# Substitution by substitution: a minibinder against a Clp R domain-containing protein

The target is a Clp R domain-containing protein from Solirubrobacter, possibly one domain of a longer chain: MFNKFTGEARLVVGDAVEIARDLGASNVEAEHLLLAVTRGGGPVAQALASVGLDFDGLSQALVAETTRSLAAVGVTADAVAFSPYVERPKFGTSAKLVLERALRAGIAEDDKRLSSKHIVLGALRAPTGTVPRALECADVDRAALTTKISALSA

The starting binder, an 89-residue minibinder: MPLIEFLSEDPDGARFRARPPGFIVSAPNPDYAFLVLRLYAAVDDYDEEAIEAVYEDFKAAAKAGRLSPEDRRRFRDGAEARFGVRLRR

Everything below, structures and binding effects alike, was computed; nothing was measured in a lab.

## Trial 1: R82F

R82F, within the binding region of the binder, was predicted to disfavor binding to the target, so the baseline (the best design so far, here the starting one) stayed in place. R82 sits on the binder's third helix, where it hydrogen-bonded to the target's S69 and packed against it, with the target's positively charged R133 nearby. F82 packed on the target's A72 instead. Phenylalanine's side chain cannot hydrogen-bond, so the lost link to S69 probably outweighed any relief from the like charge.

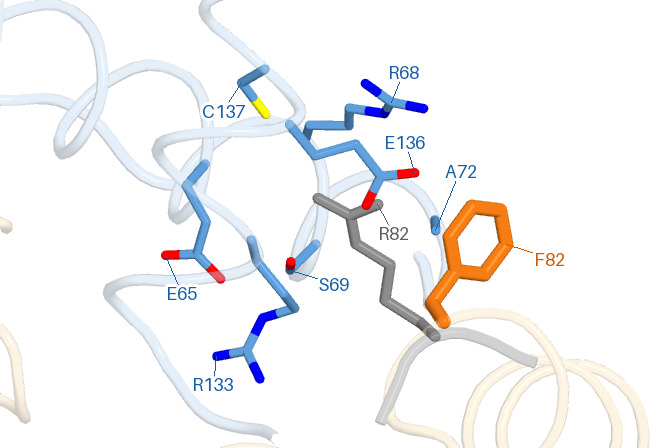
Close-up of R82F, with the old side chain in gray, the new one in orange and target residues including S69, A72 and R133 in blue. Each close-up shows one of several predicted models, with close polar atoms joined by dashes; some don't hold up in repeat predictions, and the text doesn't count them.

## Trial 2: P2L and V25F

Due to P2L and V25F together, the modelled interaction was undermined, and the baseline was kept. P2, in the binder's N-terminal loop, had no steady contact with the target before or after. V25, on the binder's third strand, had only grazed L70, V75, T76 and A77 of the target; F25 packed on V75. Meanwhile the binder's P20 let go of the target's T66, and P21 lost G24 and A25. The larger phenylalanine may have disturbed that neighboring loop, but the pair was never separated.

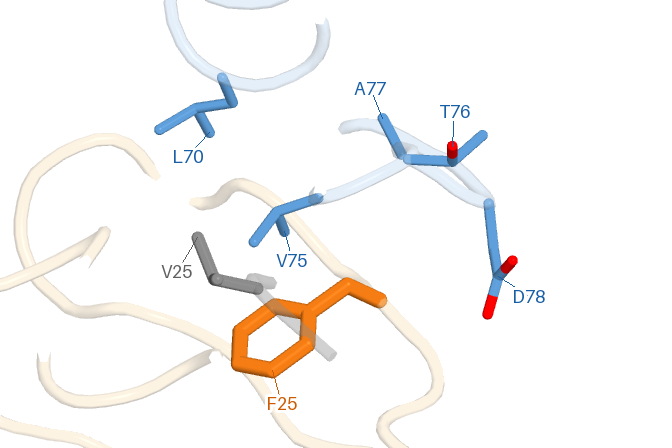
Close-up of V25F beside the target's L70, V75, T76, A77 and D78.

## Trial 3: R17F

Scoring R17F suggested roughly unchanged binding to the target, and the baseline was retained. R17, on the binder's second strand, packed on the target's P84. F17 covered a little more, reaching F82, S83 and P84. A plausible reading is that the aromatic ring's extra packing made up for the arginine's lost charge and polarity, leaving no clear net gain.

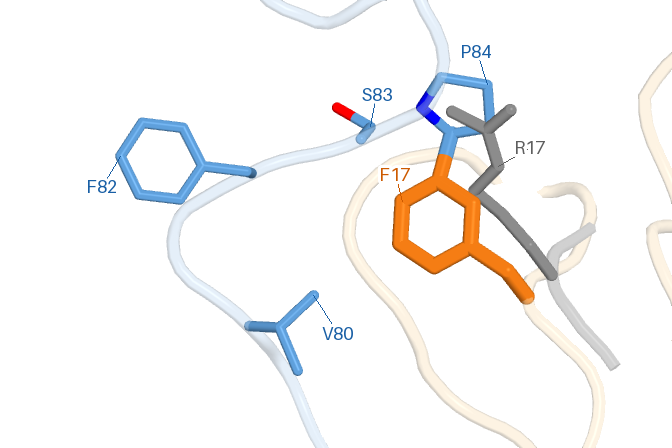
Close-up of R17F, with the old binder laid onto the new pose, near the target's V80, F82, S83 and P84.

## Trial 4: P21N, Y40D and R82N

In this model, P21N, Y40D and R82N together appeared to leave the binder much worse at binding the target, so the baseline did not change. Beforehand, P21 packed on the target's G24 and A25, Y40 on the binder's first helix hydrogen-bonded to E65 and T66, and R82 hydrogen-bonded to S69. Afterwards the model could not place the binder reliably, so the new contacts can't be read. One likely problem is that D40 would put a negative charge where the target already has E65, though nothing here isolates it.

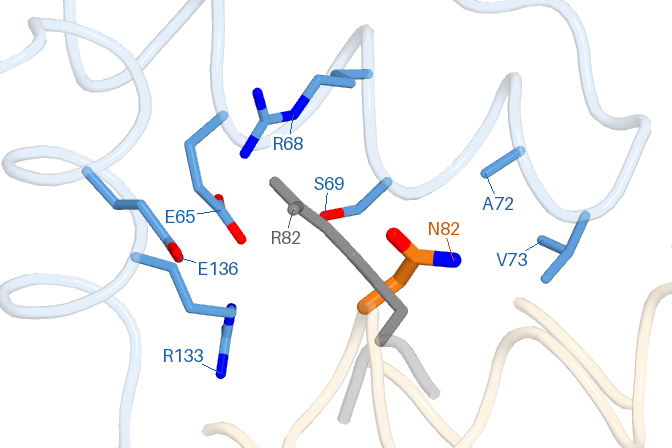
Close-up of R82N, with target residues including E65, S69, A72 and R133.

## Trial 5: V36I and A81R

V36I and A81R, made together, were predicted to favor binding to the target, and both were carried into a new baseline. V36, on the binder's first helix, packed on the target's V73 and V75; I36 was listed against V73 only, while the binder's V25 picked up V75. Position 81, on the third helix, had no steady target contact either way. Isoleucine does offer more greasy surface than valine, but the contacts don't clearly explain the gain, and the two substitutions can't be told apart.

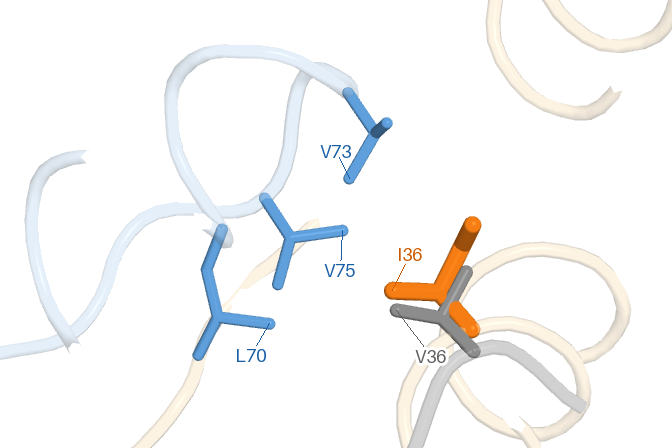
Close-up of V36I beside the target's L70, V73 and V75.

## Trial 6: Y40K

Due to Y40K, the interaction was reinforced in the model, and K40 joined the baseline. In the baseline, Y40 packed on the target's S69 and L70. K40 kept both and added a salt bridge with the target's E65, at the price of sitting near the like-charged R133. As the only substitution made, it owns the result: a positive charge facing E65 probably helped more than the aromatic ring did.

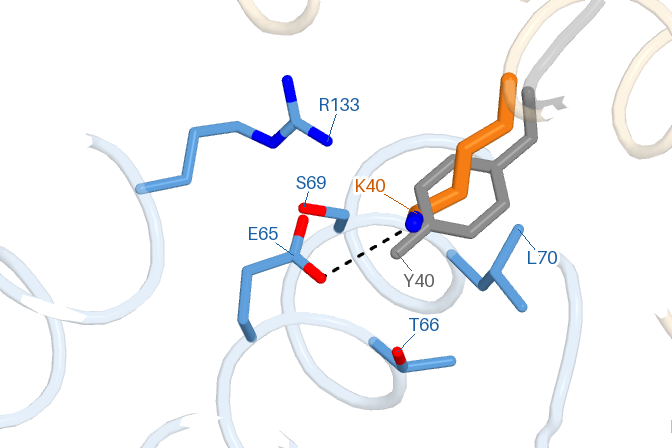
Close-up of Y40K among the target's E65, T66, S69, L70 and R133.

## Trial 7: Y32M, G78S and R82K

Scoring Y32M, G78S and R82K together suggested far poorer binding to the target, and the baseline held. Y32, on the binder's first helix, had hydrogen-bonded to the backbone of the target's V73 and packed on V73 and V75; M32 kept only the packing on V73. K82 still packed on S69 but lost R82's hydrogen bond to it. S78 merely grazed A72 and V73. The loss of two polar links is a reasonable suspect, with no way to divide the blame.

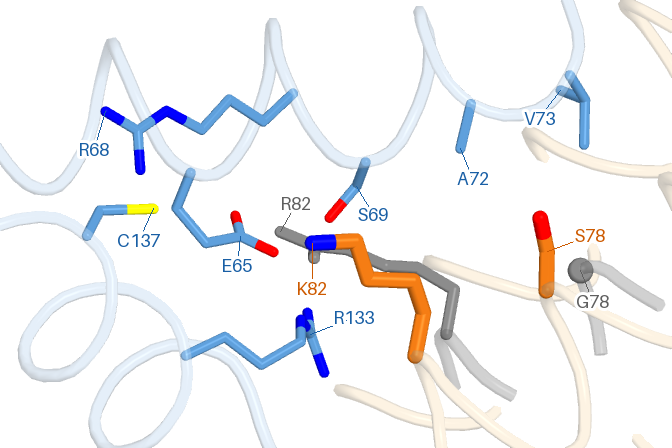
Close-up of R82K and G78S, with target residues including S69, A72, V73 and R133.

## Trial 8: F23Y and S26D

In this model, F23Y and S26D together appeared to leave the binder worse at binding the target, so the baseline stayed. F23, on the binder's third strand, packed on the target's V63, T66, T67, A77 and A79. Y23 gained a hydrogen bond to T66 but no longer packed on V63 or T67. D26 kept the backbone pairing with T76 that S26 had made. The more polar tyrosine may suit this largely greasy pocket less well, though S26D could also have contributed.

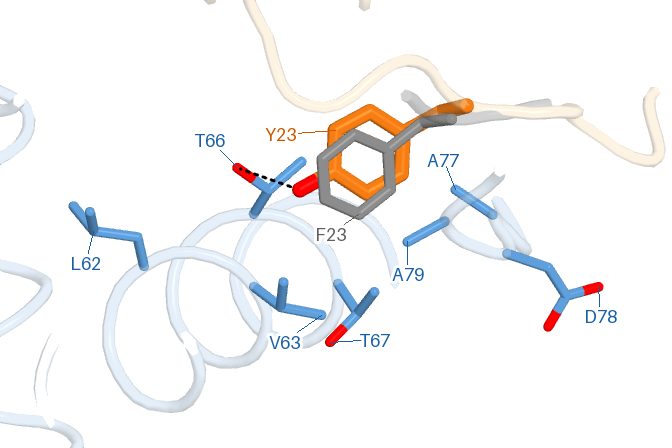
Close-up of F23Y, with target residues including V63, T66, T67, A77 and A79.

## Trial 9: P21R, G22V and I24E

P21R, G22V and I24E, made together in the binding region, were predicted to favor binding to the target, and all three entered the baseline. P21 had packed on the target's G24, A25 and F82; R21 packed on L23 and A79 and hydrogen-bonded to the backbone of V80. V22 kept G22's backbone pairing with V80, added one with L23, and packed on G24 and V80. E24 gave up I24's packing on V80 but kept its backbone pairing with D78. The new polar and greasy contacts at 21 and 22 probably helped; the share of each substitution is unknown.

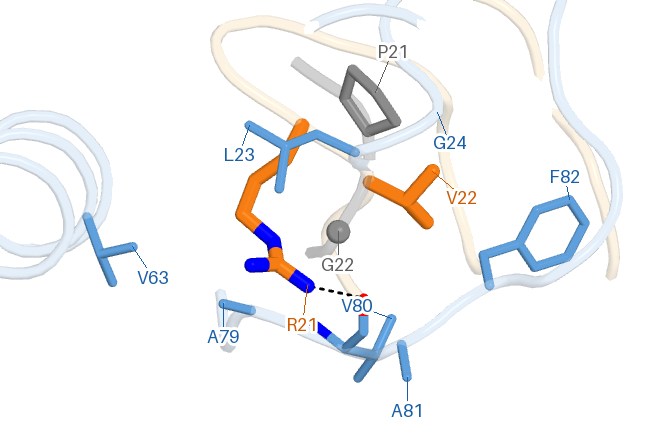
Close-up of G22V and P21R, with target residues including L23, G24, A79 and V80.

## Trial 10: F23K and R82Y

Due to F23K and R82Y together, the modelled interaction was badly undermined, and the baseline was kept. F23 packed on the target's V63, T66, A77, D78 and A79, while K23 reached only A79 and A81, with a backbone pairing to A79. Y82 packed on S69, A72 and R133, more than R82's single contact with A72. The whole pose shifted as well. A charged lysine is a poor match for a greasy pocket, which is the likeliest reason.

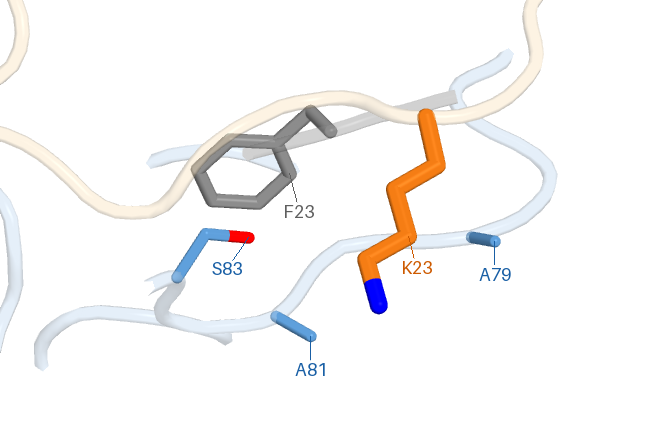
Close-up of F23K, with the old binder laid onto the new pose, near the target's A79, A81 and S83.

## Trial 11: R17P

Scoring R17P suggested far poorer binding to the target, and the baseline was unchanged. By this stage R17 was doing more than at the start: it hydrogen-bonded to the backbones of the target's G24 and P84 and packed on G24, A25, S26 and V86. P17 had no steady target contact, and the pose shifted. Proline has neither the reach nor the polar side chain to replace those links, which plausibly accounts for the loss.

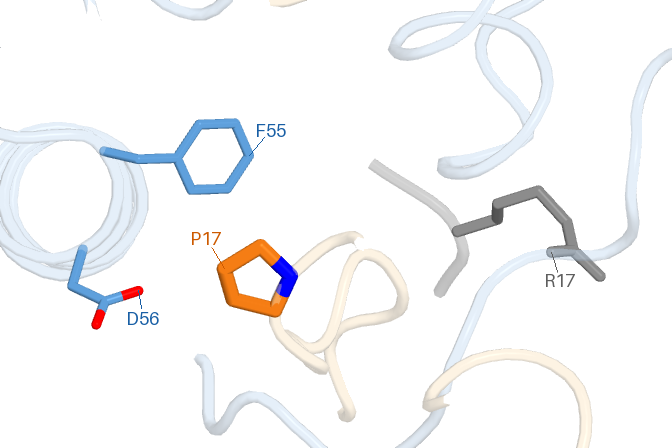
Close-up of R17P, with the old binder laid onto the new pose, near the target's F55 and D56.

## Trial 12: R19L and F83M

In this model, R19L and F83M together appeared to leave the binder much worse at binding the target, so the baseline remained. R19, in a binder loop, formed salt bridges with the target's E29 and E31 and a hydrogen bond to S94. L19 packed on T66 instead. F83, on the third helix, had only brushed S69, and M83 had no steady contact. Uncharged leucine cannot pair with two acids, so R19L is the likelier culprit, though it was not tested alone.

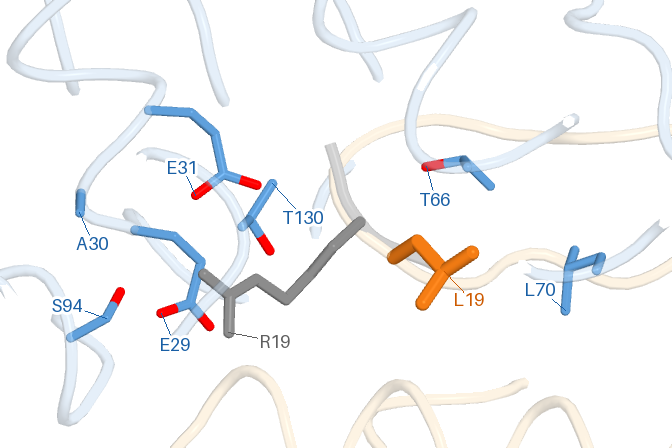
Close-up of R19L, with target residues including E29, E31, T66 and S94.

## Trial 13: P2R and Y46H

P2R and Y46H, made together, were predicted to strongly disfavor binding to the target, and the baseline stood. P2 had come to make a backbone hydrogen bond to the target's S26; R2 only grazed that residue. Y46, in the loop after the first helix, packed on S94, L97 and T128 and hydrogen-bonded to T128's backbone. H46 packed on T93 and S94 alone. Losing anchors at both sites probably hurt, in unknown proportions.

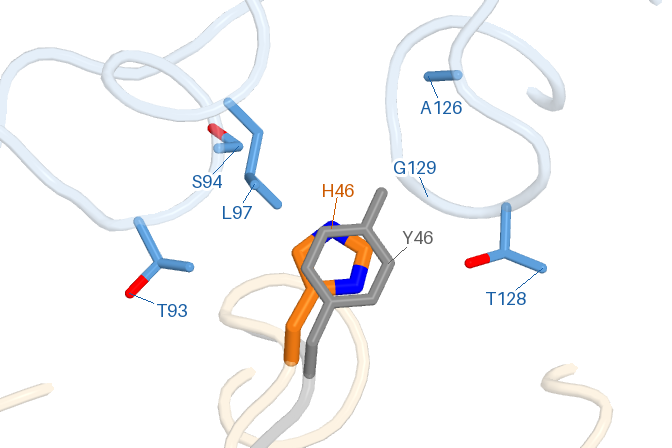
Close-up of Y46H, with target residues including T93, S94, L97 and T128.

## Trial 14: P20I and V22G

Due to P20I and V22G together, the interaction was severely undermined in the model, and the baseline carried on. P20 packed on the target's E31 and made a backbone hydrogen bond to H32; I20 only skimmed A25 and H32. G22 kept the backbone pairing with V80 but lost the one with L23, along with V22's packing on G24 and V80. Glycine has no side chain to pack with, a likely part of the loss.

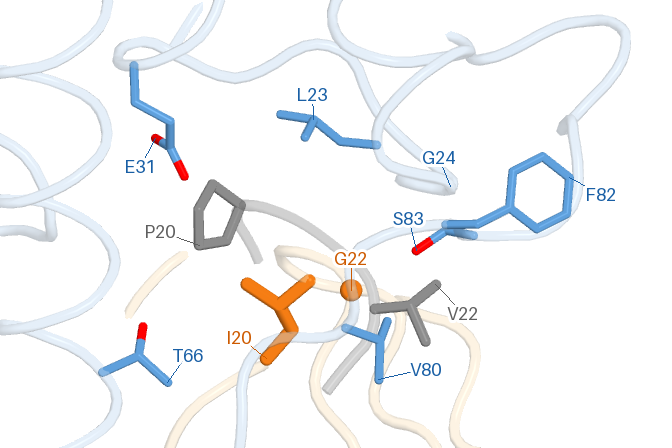
Close-up of V22G and P20I, with target residues including L23, G24, E31 and V80.

## Trial 15: I36V and G78R

Scoring I36V and G78R together suggested poorer binding to the target, so the baseline was kept. V36 packed on the target's V73 and V75, just as I36 had. R78 gained a hydrogen bond to the backbone of A72, where G78 had barely met V73. The contacts at these two positions don't explain the drop; valine's smaller greasy surface is one possibility.

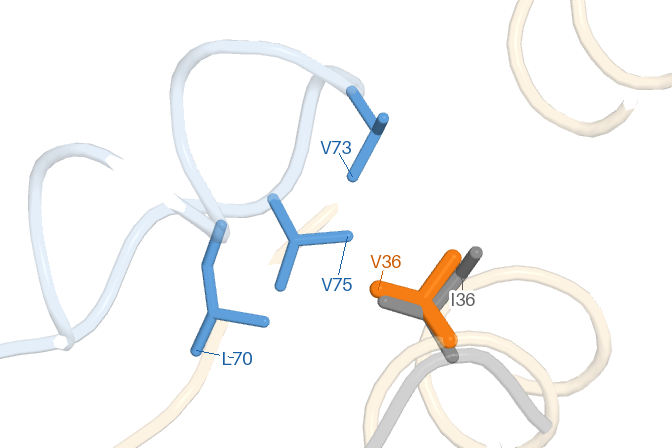
Close-up of I36V beside the target's L70, V73 and V75.

## Trial 16: R21F, Y46F and R74Q

In this model, R21F, Y46F and R74Q together appeared to leave the binder far worse at binding the target, and the baseline survived. F21 packed on the target's L23, L62 and V63 but lost R21's hydrogen bond to V80's backbone. F46 packed widely, on T93, S94, L97, T128 and G129, yet lost Y46's hydrogen bond to T128's backbone. Q74, on the third helix, packed on V73. Added greasy contact apparently did not repay the lost polar links.

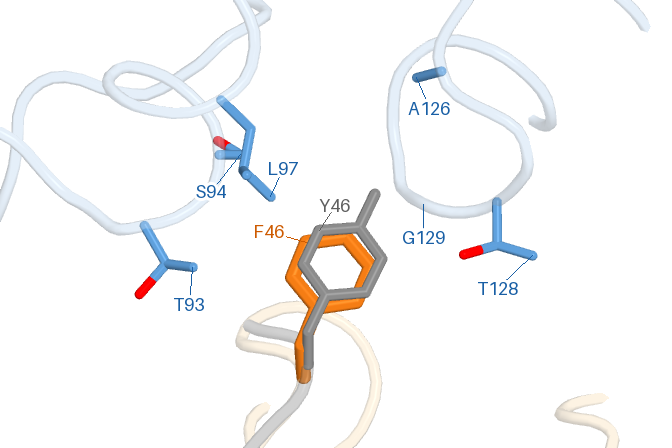
Close-up of Y46F, with target residues including T93, S94, L97, T128 and G129.

## Trial 17: Y46R and R74L

Y46R and R74L, made together, were predicted to disfavor binding to the target, and the baseline was left as it was. R46 kept the hydrogen bond to T128's backbone and added another to T128 itself, but no longer packed on the target's S94 or L97. L74 grazed V73, much as R74 had. Arginine seems to have supplied the polar half of tyrosine's role without the aromatic packing.

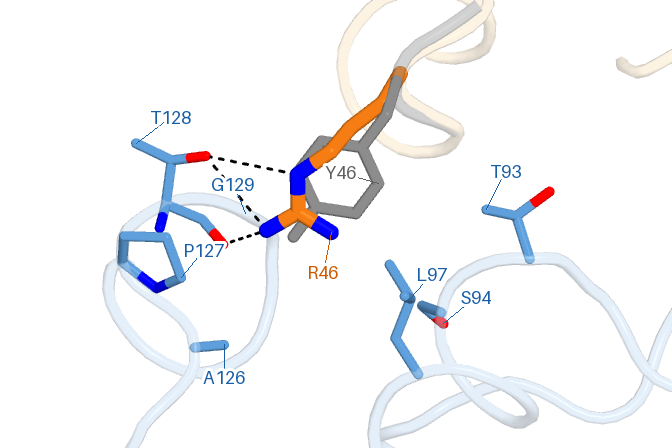
Close-up of Y46R, with target residues including T93, S94, L97 and T128.

## The best design

The overall best was the baseline set in trial 9, carrying V36I, A81R, Y40K, P21R, G22V and I24E. It was predicted to bind far better than the starting design: MPLIEFLSEDPDGARFRARPRVFEVSAPNPDYAFLILRLKAAVDDYDEEAIEAVYEDFKAAAKAGRLSPEDRRRFRDGAERRFGVRLRR

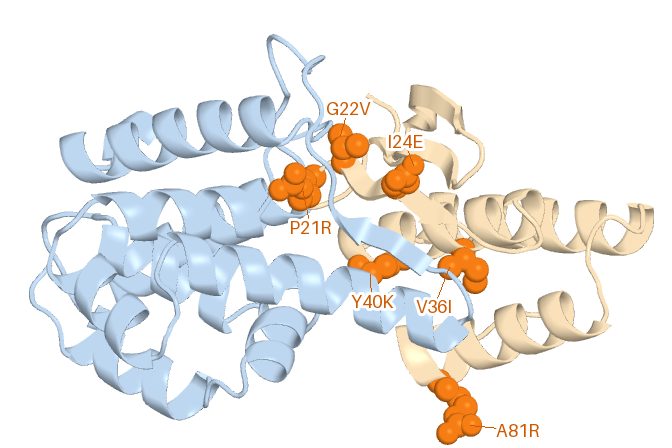
The whole final complex, with the target in pale blue, the binder in pale orange and the side chains that differ from the start as orange spheres.

## What this target wants from a binder

The predictions favor positive charge opposite the target's acids. K40 facing E65 is the clearest case, since Y40K was tried alone; R19 facing E29 and E31 looks similar, though R19L came with F83M.

They favor an aromatic, greasy residue at 23, against V63, T66 and A77: both tyrosine and lysine fared worse there, each alongside another substitution. At 46 they favor tyrosine, which combines packing on S94 and L97 with a hydrogen bond to T128's backbone. Histidine, phenylalanine and arginine each lost part of that, always in company.

Along the edge strand, backbone pairing with T76, D78 and V80 recurs, and V22 and R21 appear to support it. R17 matters in its later setting, where proline was costly on its own, although phenylalanine was neutral in the starting design. At 82, arginine outlasted every replacement, but only R82F was tested alone. Isoleucine at 36 is mildly supported, with no clear contact to explain it.

What to avoid, on these predictions, is trading a polar link for grease alone, putting charge into the pocket around V63, or removing side chains that reach the target's loops.